# Fitting an antibody to a U2A'/phosphoprotein 32 family A protein

How can a binder cover a greasy surface while satisfying the charges beside it? This site mixes exposed phenylalanines with acidic and basic side chains, which are costly to bury without polar partners. It belongs to a U2A'/phosphoprotein 32 family A C-terminal domain-containing protein from Cucujiformia.

Target sequence: MFFFCFSINKINSLADFQYCKRLEELYIRQNDIRDLNEVVYLQNLSNLKNLWLGENPCSNTEGYRRAVLKALPQLQKLDNIAVTQEELRDAQRNGR

Starting antibody Fv: VH: QVQLQESGPGLVAPSQSLSITCTVSGFSLSDSFVNWVRQPPGKGLEWLGMIMRYGIAAYNSALKSRLSISKDNSKSQVFLKMNSLHTDDTARYYCARDEDETMAYWGQGTTLTVSS VL: DIVLTQSPASLSASVGETVTITCRASGNVKDALAWYQQKQGKSPQLLVYYTDELADGVPSRFSGSGSGTQYSLKINSLQPDDFGSYYCQHHFGMPLTFGGGTKLEIK

Structure prediction before any mutation:
Amino acid sequence: MFFFCFSINKINSLADFQYCKRLEELYIRQNDIRDLNEVVYLQNLSNLKNLWLGENPCSNTEGYRRAVLKALPQLQKLDNIAVTQEELRDAQRNGR
Amino acid sequence: QVQLQESGPGLVAPSQSLSITCTVSGFSLSDSFVNWVRQPPGKGLEWLGMIMRYGIAAYNSALKSRLSISKDNSKSQVFLKMNSLHTDDTARYYCARDEDETMAYWGQGTTLTVSS
Amino acid sequence: DIVLTQSPASLSASVGETVTITCRASGNVKDALAWYQQKQGKSPQLLVYYTDELADGVPSRFSGSGSGTQYSLKINSLQPDDFGSYYCQHHFGMPLTFGGGTKLEIK
Repeated sequence: MFFFCFSINKINSLADFQYCKRLEELYIRQNDIRDLNEVVYLQNLSNLKNLWLGENPCSNTEGYRRAVLKALPQLQKLDNIAVTQEELRDAQRNGR
Repeated sequence: QVQLQESGPGLVAPSQSLSITCTVSGFSLSDSFVNWVRQPPGKGLEWLGMIMRYGIAAYNSALKSRLSISKDNSKSQVFLKMNSLHTDDTARYYCARDEDETMAYWGQGTTLTVSS
Repeated sequence: DIVLTQSPASLSASVGETVTITCRASGNVKDALAWYQQKQGKSPQLLVYYTDELADGVPSRFSGSGSGTQYSLKINSLQPDDFGSYYCQHHFGMPLTFGGGTKLEIK
């Protein structure tokens, strides 16, 4: 699978996607992912370039975008907003 | 040895619900996704949906409102449920083990006839 | 949803001939295209996945090719056991869809 679209569902875990080695795009907007640490399941998906995780309870977390990009530096787009190299560098620094 | 076997009611009246069980052996449902596919008599294959290792299910867009896929890992069983049956739902129903996004292992299928 | 259009819908060929079946996708499936054979009264069997990778136990006279939206299954040196129906299926993303099928009859 190169992409999954599960937007507007009741999915509460990302664990199933860790086995989708070819996955490039995951659209899971407006679901029930509560714990932002769920994104760690995606960290070994080296081809994952586009994630839409917005409108999940976890997306209301303070520092959400920074935390996702720290866990998933391979992303090129998050929530339909292109990821910049400066953002990635900033996310890895933990505020110096 | 990997095996899948479907079992279902055979004959069901219109407007009622279908329940088909896929019993698997030779692998664990925690290690594989399972697909459901149907084939009306004399016609082609139609993907119905899949269930993933930890229970996320995906469905055929046209049938999503009527379909439910679940499983019980401890019993090695996958369940297909379909509501509001029509005569057009008459088909042979297959379960198939997913492997690398394709279906290498299939059950024999079970025939459902929807008729008054 | 990606629609797969197979052609021809049916064909007849003699033992020893080479045949080609085509599958056109309504969108780019990035080589994630599989082929199945189904003999009368039997379950489908996987022949090819990811365009050109043969499934285990499939004879080398079967081959797949293509890219983007255009894909083909070629059967060299047709054998009597090859008659039946052939289906393409994309595994690019959800939902999965099948082509309409090609019935191969051997004279």

All structures and outcomes here are computed, and none has been tested at the bench. HC and LC mark the antibody's heavy and light chains, each numbered sequentially; residues without a chain label are the target's. Each design is built on and compared with the current lead, initially the starting antibody.

## Design 1: HC Y54F and HC E101R

Problem: What follows from removing a hydroxyl in CDR-H2 and reversing a charge in CDR-H3?

Solution: Predicted binding is far weaker, and both replacements are dropped. HC Y54 lay against A15, D16 and Y19, hydrogen bonding to the last two, while HC E101 bonded to the M1 backbone. Arginine cannot accept a hydrogen bond as glutamate does, but the new complex cannot be modelled reliably, and neither replacement can be singled out.

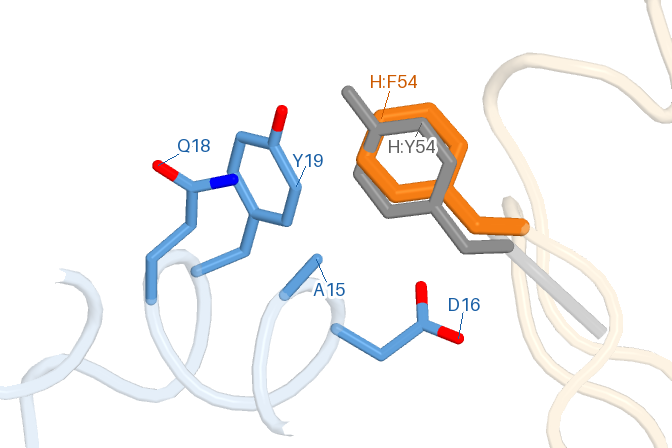
HC Y54F near A15, D16, Q18 and Y19, with the old side chain gray, the new one orange and target residues blue. The close-ups each come from a single predicted structure, whose polar contacts are dashed; the discussion ignores those that don't recur across predictions.

## Design 2: HC A57I

Problem: How does a larger, branched side chain fare here in CDR-H2?

Solution: It scores above the starting antibody and becomes the current lead. Alanine and isoleucine both only graze F6, so contacts do not explain the gain. Isoleucine may help steady the loop.

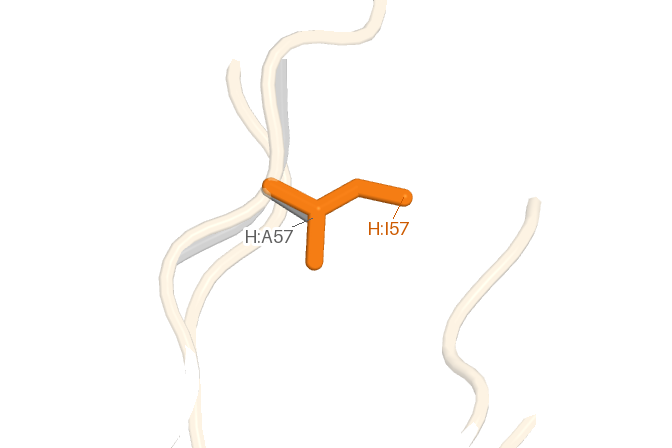
HC A57I, with no target residue close enough to be drawn.

## Design 3: HC G55Y

Problem: Can tyrosine stand in for this CDR-H2 glycine?

Solution: Predicted binding is weaker, so glycine stays. The backbone hydrogen bond to D16 survives and the ring reaches S13. However, HC M52 and HC I56 both lose F6, with HC I56 picking up F4. The added bulk probably shifts the loop on the hydrophobic patch.

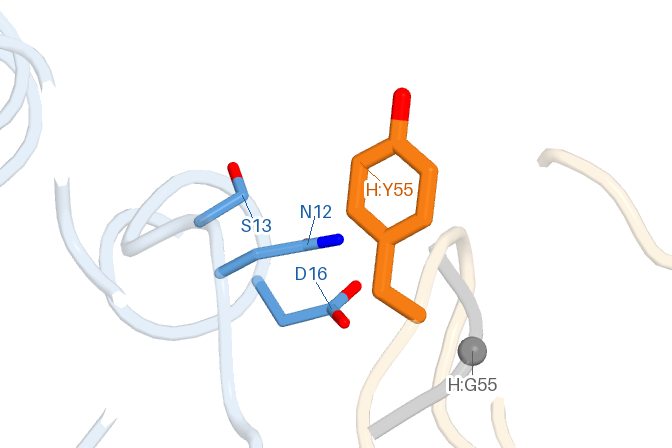
HC G55Y beside N12, S13 and D16.

## Design 4: LC K30R

Problem: Does the choice of basic residue matter in CDR-L1?

Solution: Predicted binding is about the same, and lysine is retained. Both side chains rest against F2 and form a salt bridge with E24, as suits a long aliphatic stem with a positive tip.

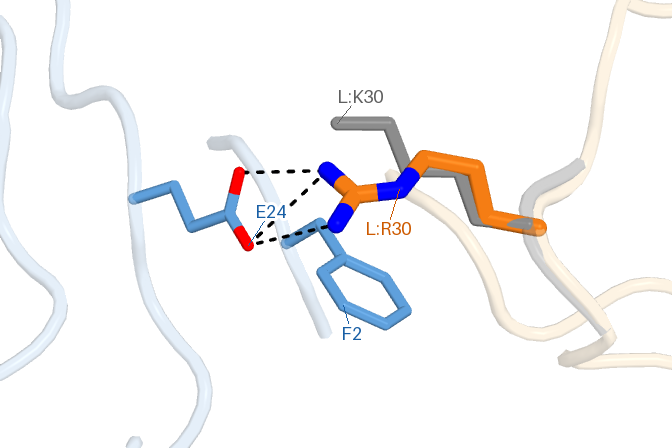
LC K30R with F2 and E24.

## Design 5: LC Y50H and LC H91M

Problem: What does a smaller ring in CDR-L2 do alongside a methionine in CDR-L3?

Solution: The pair scores above the current lead and is carried forward. LC H50 keeps tyrosine's packing and hydrogen bond with R22 but gives up F2. LC M91 brushes both M1 and F2, where histidine brushed only M1. Flexible, nonpolar methionine may suit those neighbours, though the credit cannot be divided between the replacements.

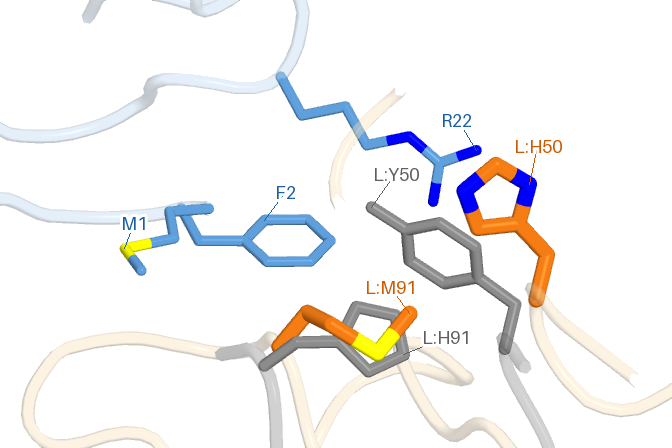
LC Y50H and LC H91M near M1, F2 and R22.

## Design 6: HC I56F

Problem: What happens when this CDR-H2 isoleucine becomes aromatic?

Solution: Predicted binding is much weaker, and isoleucine remains. Either residue contacts F6, I11, D16 and F17 and bonds to D16 through its backbone. Elsewhere, HC F33 moves from C20 to Y19, and hydrogen bonds form from HC K64 to N9 and LC F92 to F3. These contacts do not account for the drop; the rigid ring may fit poorly.

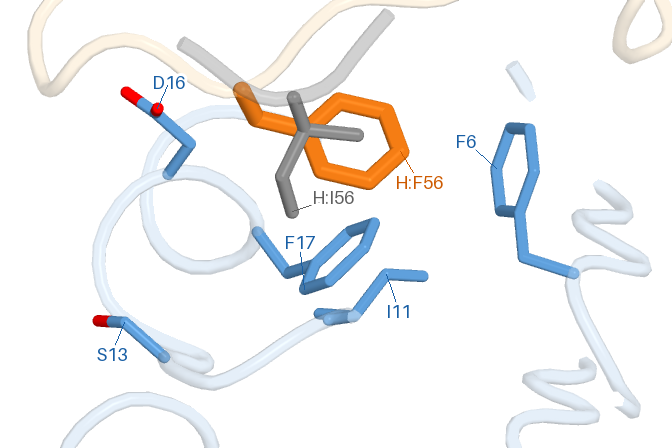
HC I56F among F6, I11, S13, D16 and F17.

## Design 7: HC Y54H

Problem: How does histidine compare with tyrosine in CDR-H2?

Solution: The design scores about level with the current lead, which stands. Histidine preserves the packing on A15, D16 and Y19 and the hydrogen bonds to D16 and Y19, while HC F33 gains contact with Y19. A smaller polar ring appears able to do the same job.

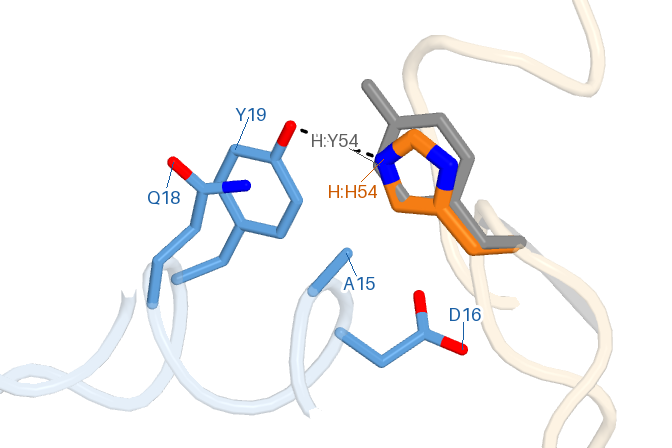
HC Y54H next to A15, D16, Q18 and Y19.

## Design 8: HC R53N and HC Y54E

Problem: What comes of placing an amide and an acid side by side in CDR-H2?

Solution: This design scores far below the current lead and is set aside. Both original residues lay against Y19 and made backbone hydrogen bonds to D16. Removing a positive charge and adding a negative one near that aspartate could be unfavorable, but no dependable pose emerges to test the idea.

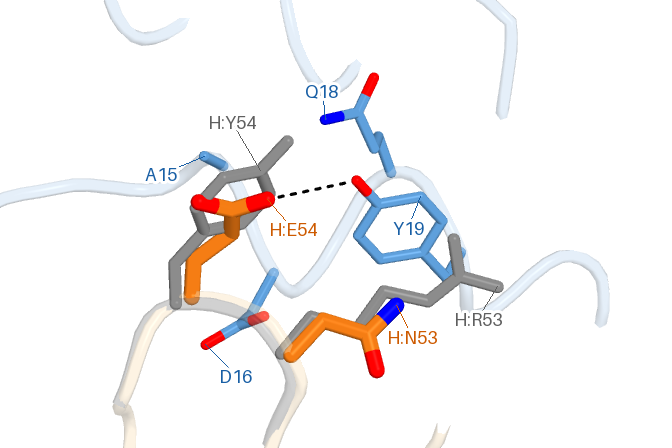
HC R53N and HC Y54E with A15, D16, Q18 and Y19.

## Design 9: LC H50W

Problem: What does tryptophan change in CDR-L2?

Solution: Predicted binding hardly moves, so histidine is kept. Tryptophan still lies against R22 and also reaches F2, but loses the hydrogen bond to R22. Extra packing may offset the missing polar contact.

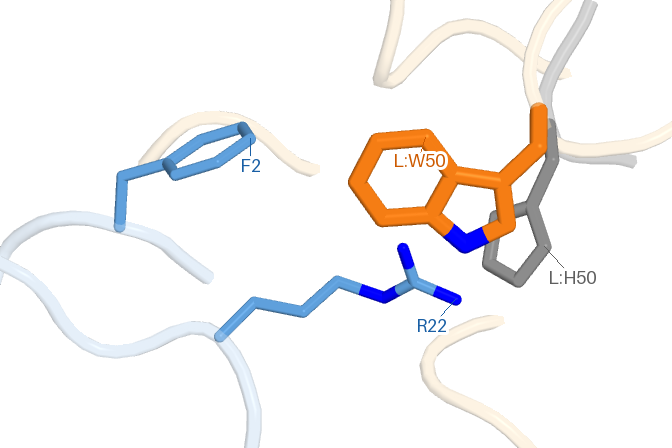
LC H50W beside F2 and R22.

## Design 10: LC G93R

Problem: How does a long, charged side chain compare with glycine in CDR-L3?

Solution: Predicted binding is stronger, making this the current lead. Glycine only skimmed M1 and F3, whereas arginine packs against the strand residue F3. No salt bridge appears, so covering the ring is a likelier explanation than charge pairing.

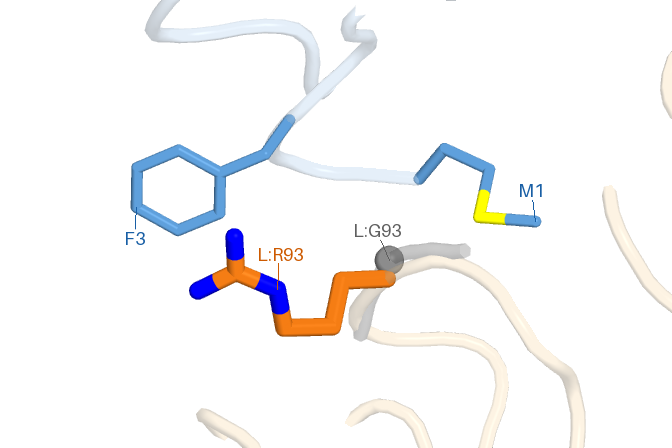
LC G93R near M1 and F3.

## Design 11: HC R53H

Problem: Can histidine take over from arginine in CDR-H2?

Solution: It scores below the current lead, and arginine stays. The backbone bond to D16 and the packing on Y19 both persist, leaving the loss unexplained by contacts. Histidine is shorter and mostly neutral, so arginine's reach or its charge near D16 may matter.

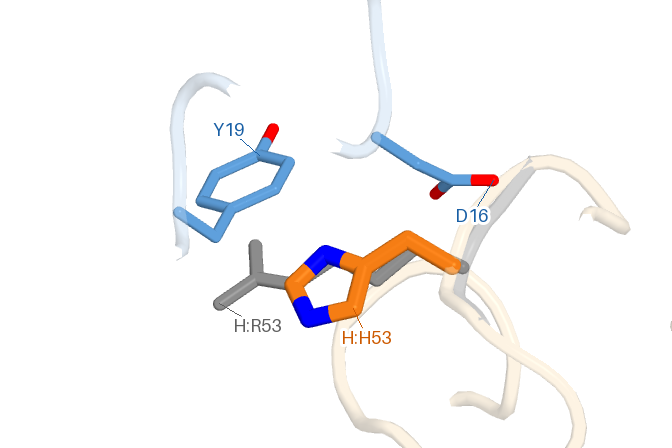
HC R53H with D16 and Y19.

## Design 12: HC Y54K and LC R93K

Problem: What is the effect of lysines in both CDR-H2 and CDR-L3?

Solution: Predicted binding is essentially unchanged, and neither is adopted. HC K54 keeps the packing on A15, D16 and Y19 and the backbone bond to D16, but not the hydrogen bond to Y19. LC K93 still covers F3, while LC M91 loses a backbone bond to M1 present in the current lead. Lysine's stem seems to supply adequate packing, although opposing effects could be cancelling.

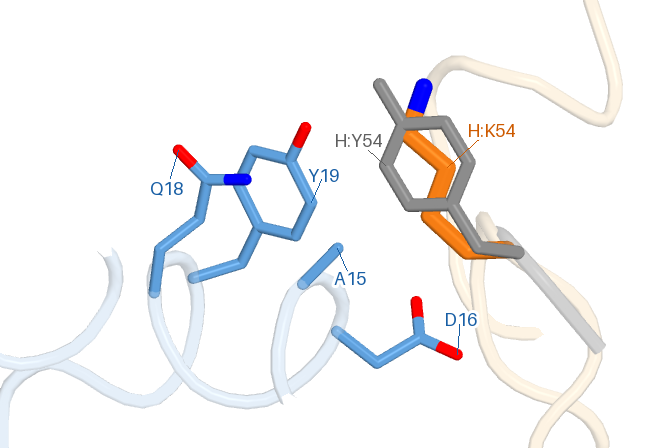
HC Y54K near A15, D16, Q18 and Y19.

## Design 13: HC R53Y

Problem: How does tyrosine fare in place of the CDR-H2 arginine?

Solution: It scores far below the current lead and is discarded. Tyrosine keeps the D16 backbone bond and the Y19 contact, but neighbouring HC Y54 loses its hydrogen bond to Y19. Design 12 lost that bond at little net cost, so the missing charge or the ring's shape is a more plausible cause.

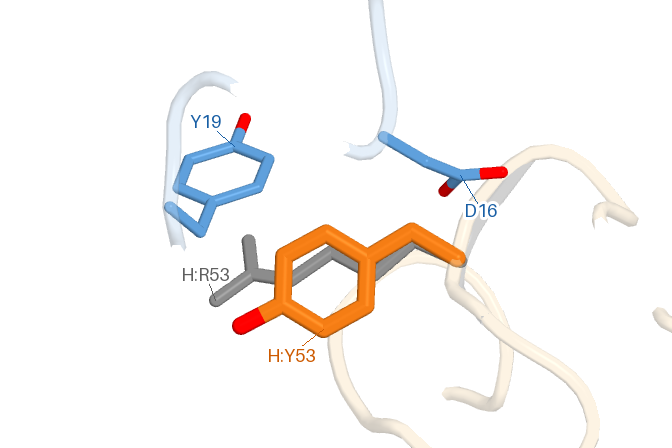
HC R53Y beside D16 and Y19.

## Design 14: LC M94L

Problem: Does branching this CDR-L3 side chain make a difference?

Solution: The two score about alike, and methionine remains. It touches M1, F4 and F6, while the shorter leucine reaches only M1 and F4. Nonpolar cover of those nearer residues appears sufficient.

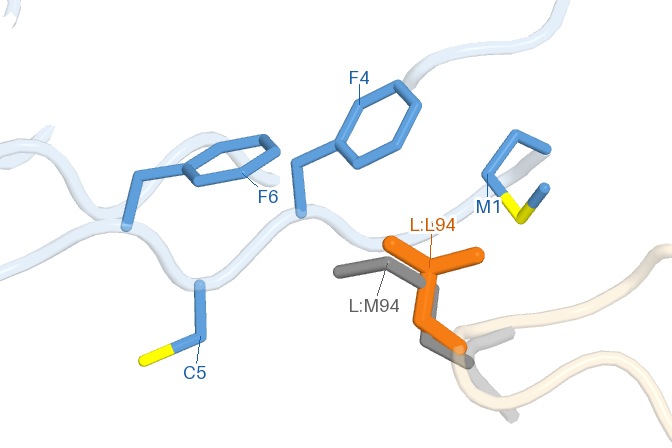
LC M94L among M1, F4, C5 and F6.

## Design 15: LC F92L and LC R93N

Problem: What results from shrinking adjacent side chains in CDR-L3?

Solution: Predicted binding stays comparable, and the current lead holds. LC F92 packed against F2 and paired with its backbone; leucine does both with F2 and F3. LC N93 maintains the F3 contact, LC K30 gains one, and LC M91 loses its backbone bond to M1. Backbone pairing needs no particular side chain, which may explain the tolerance.

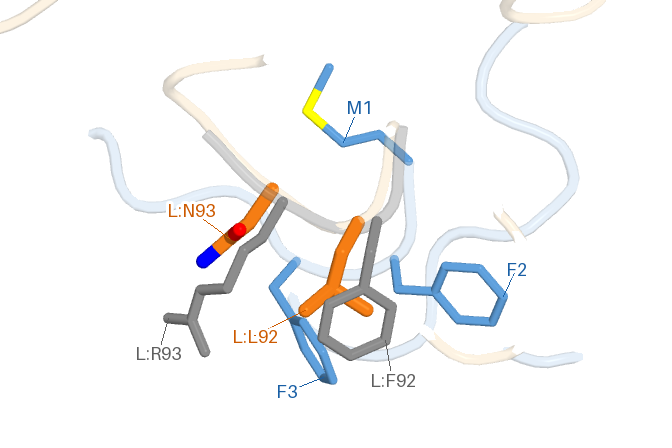
LC F92L and LC R93N along M1, F2 and F3.

## Design 16: LC A32G

Problem: What does removing a methyl group from CDR-L1 do?

Solution: There is no clear change in predicted binding, so alanine is kept. Its packing against F2 fades to a faint touch with glycine, while LC D31 gains a salt bridge to R22. The two effects may balance.

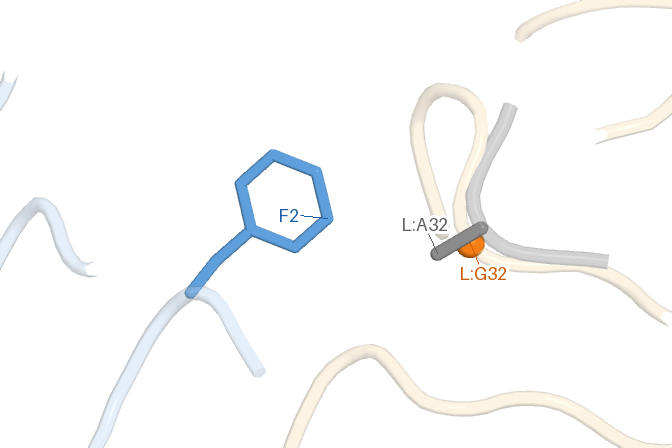
LC A32G next to F2.

## Design 17: HC M52K and HC R53V

Problem: What happens when a positive charge moves back one position in CDR-H2 and valine takes its place?

Solution: Predicted binding is far weaker, and the pair is not kept. HC M52 nestled against F4, F6 and D16, while HC R53 engaged D16 and Y19. Burying lysine beside phenylalanines could be costly, as could losing arginine. With no trustworthy pose, their effects cannot be separated.

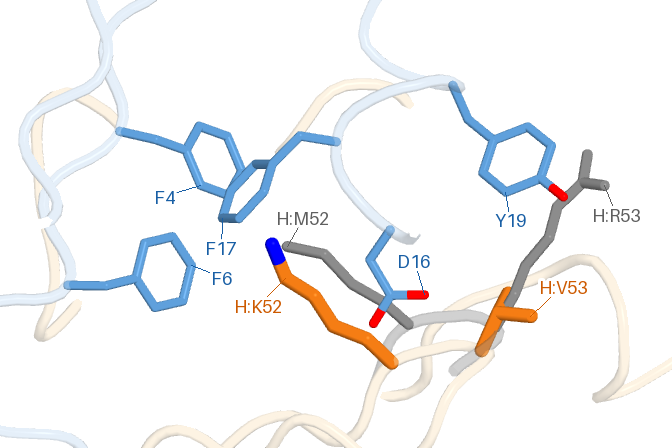
HC M52K and HC R53V near F4, F6, D16, F17 and Y19.

## The final antibody

Design 10 is the best overall, carrying HC A57I, LC Y50H, LC H91M and LC G93R. It scores far above the starting antibody, and its interface is predicted with confidence.

Final sequence: VH: QVQLQESGPGLVAPSQSLSITCTVSGFSLSDSFVNWVRQPPGKGLEWLGMIMRYGIIAYNSALKSRLSISKDNSKSQVFLKMNSLHTDDTARYYCARDEDETMAYWGQGTTLTVSS VL: DIVLTQSPASLSASVGETVTITCRASGNVKDALAWYQQKQGKSPQLLVYHTDELADGVPSRFSGSGSGTQYSLKINSLQPDDFGSYYCQHMFRMPLTFGGGTKLEIK

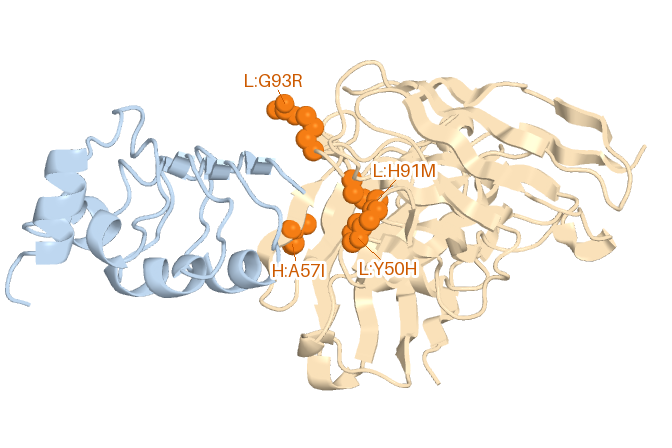
The final complex, with the target pale blue, the antibody pale orange and side chains that differ from the start as orange spheres.

## What this target wants

Around the helix bearing D16 and Y19, the predictions favor a CDR-H2 whose backbone, from HC 53 to HC 56, hydrogen bonds to D16. They prefer arginine at HC 53, glycine at HC 55 and isoleucine at HC 56, with nonpolar HC M52 covering F4 and F6. HC 54 accepts tyrosine or histidine, and apparently lysine. Isoleucine at HC 57 helps despite minimal contact.

Along M1 to F4, they favor backbone pairing from LC 91 and LC 92, a side chain that covers F3 at LC 93, and methionine or leucine at LC 94. Lysine or arginine at LC 30 meets E24. A ring at LC 50 meets R22, with histidine favored in combination with LC M91.

The predictions argue against aromatic replacements at HC 53, HC 55 and HC 56, even when the contacts look preserved. They also urge caution with a positive charge at HC 52 or HC 101, or a negative one at HC 54, though each was tried only alongside another replacement.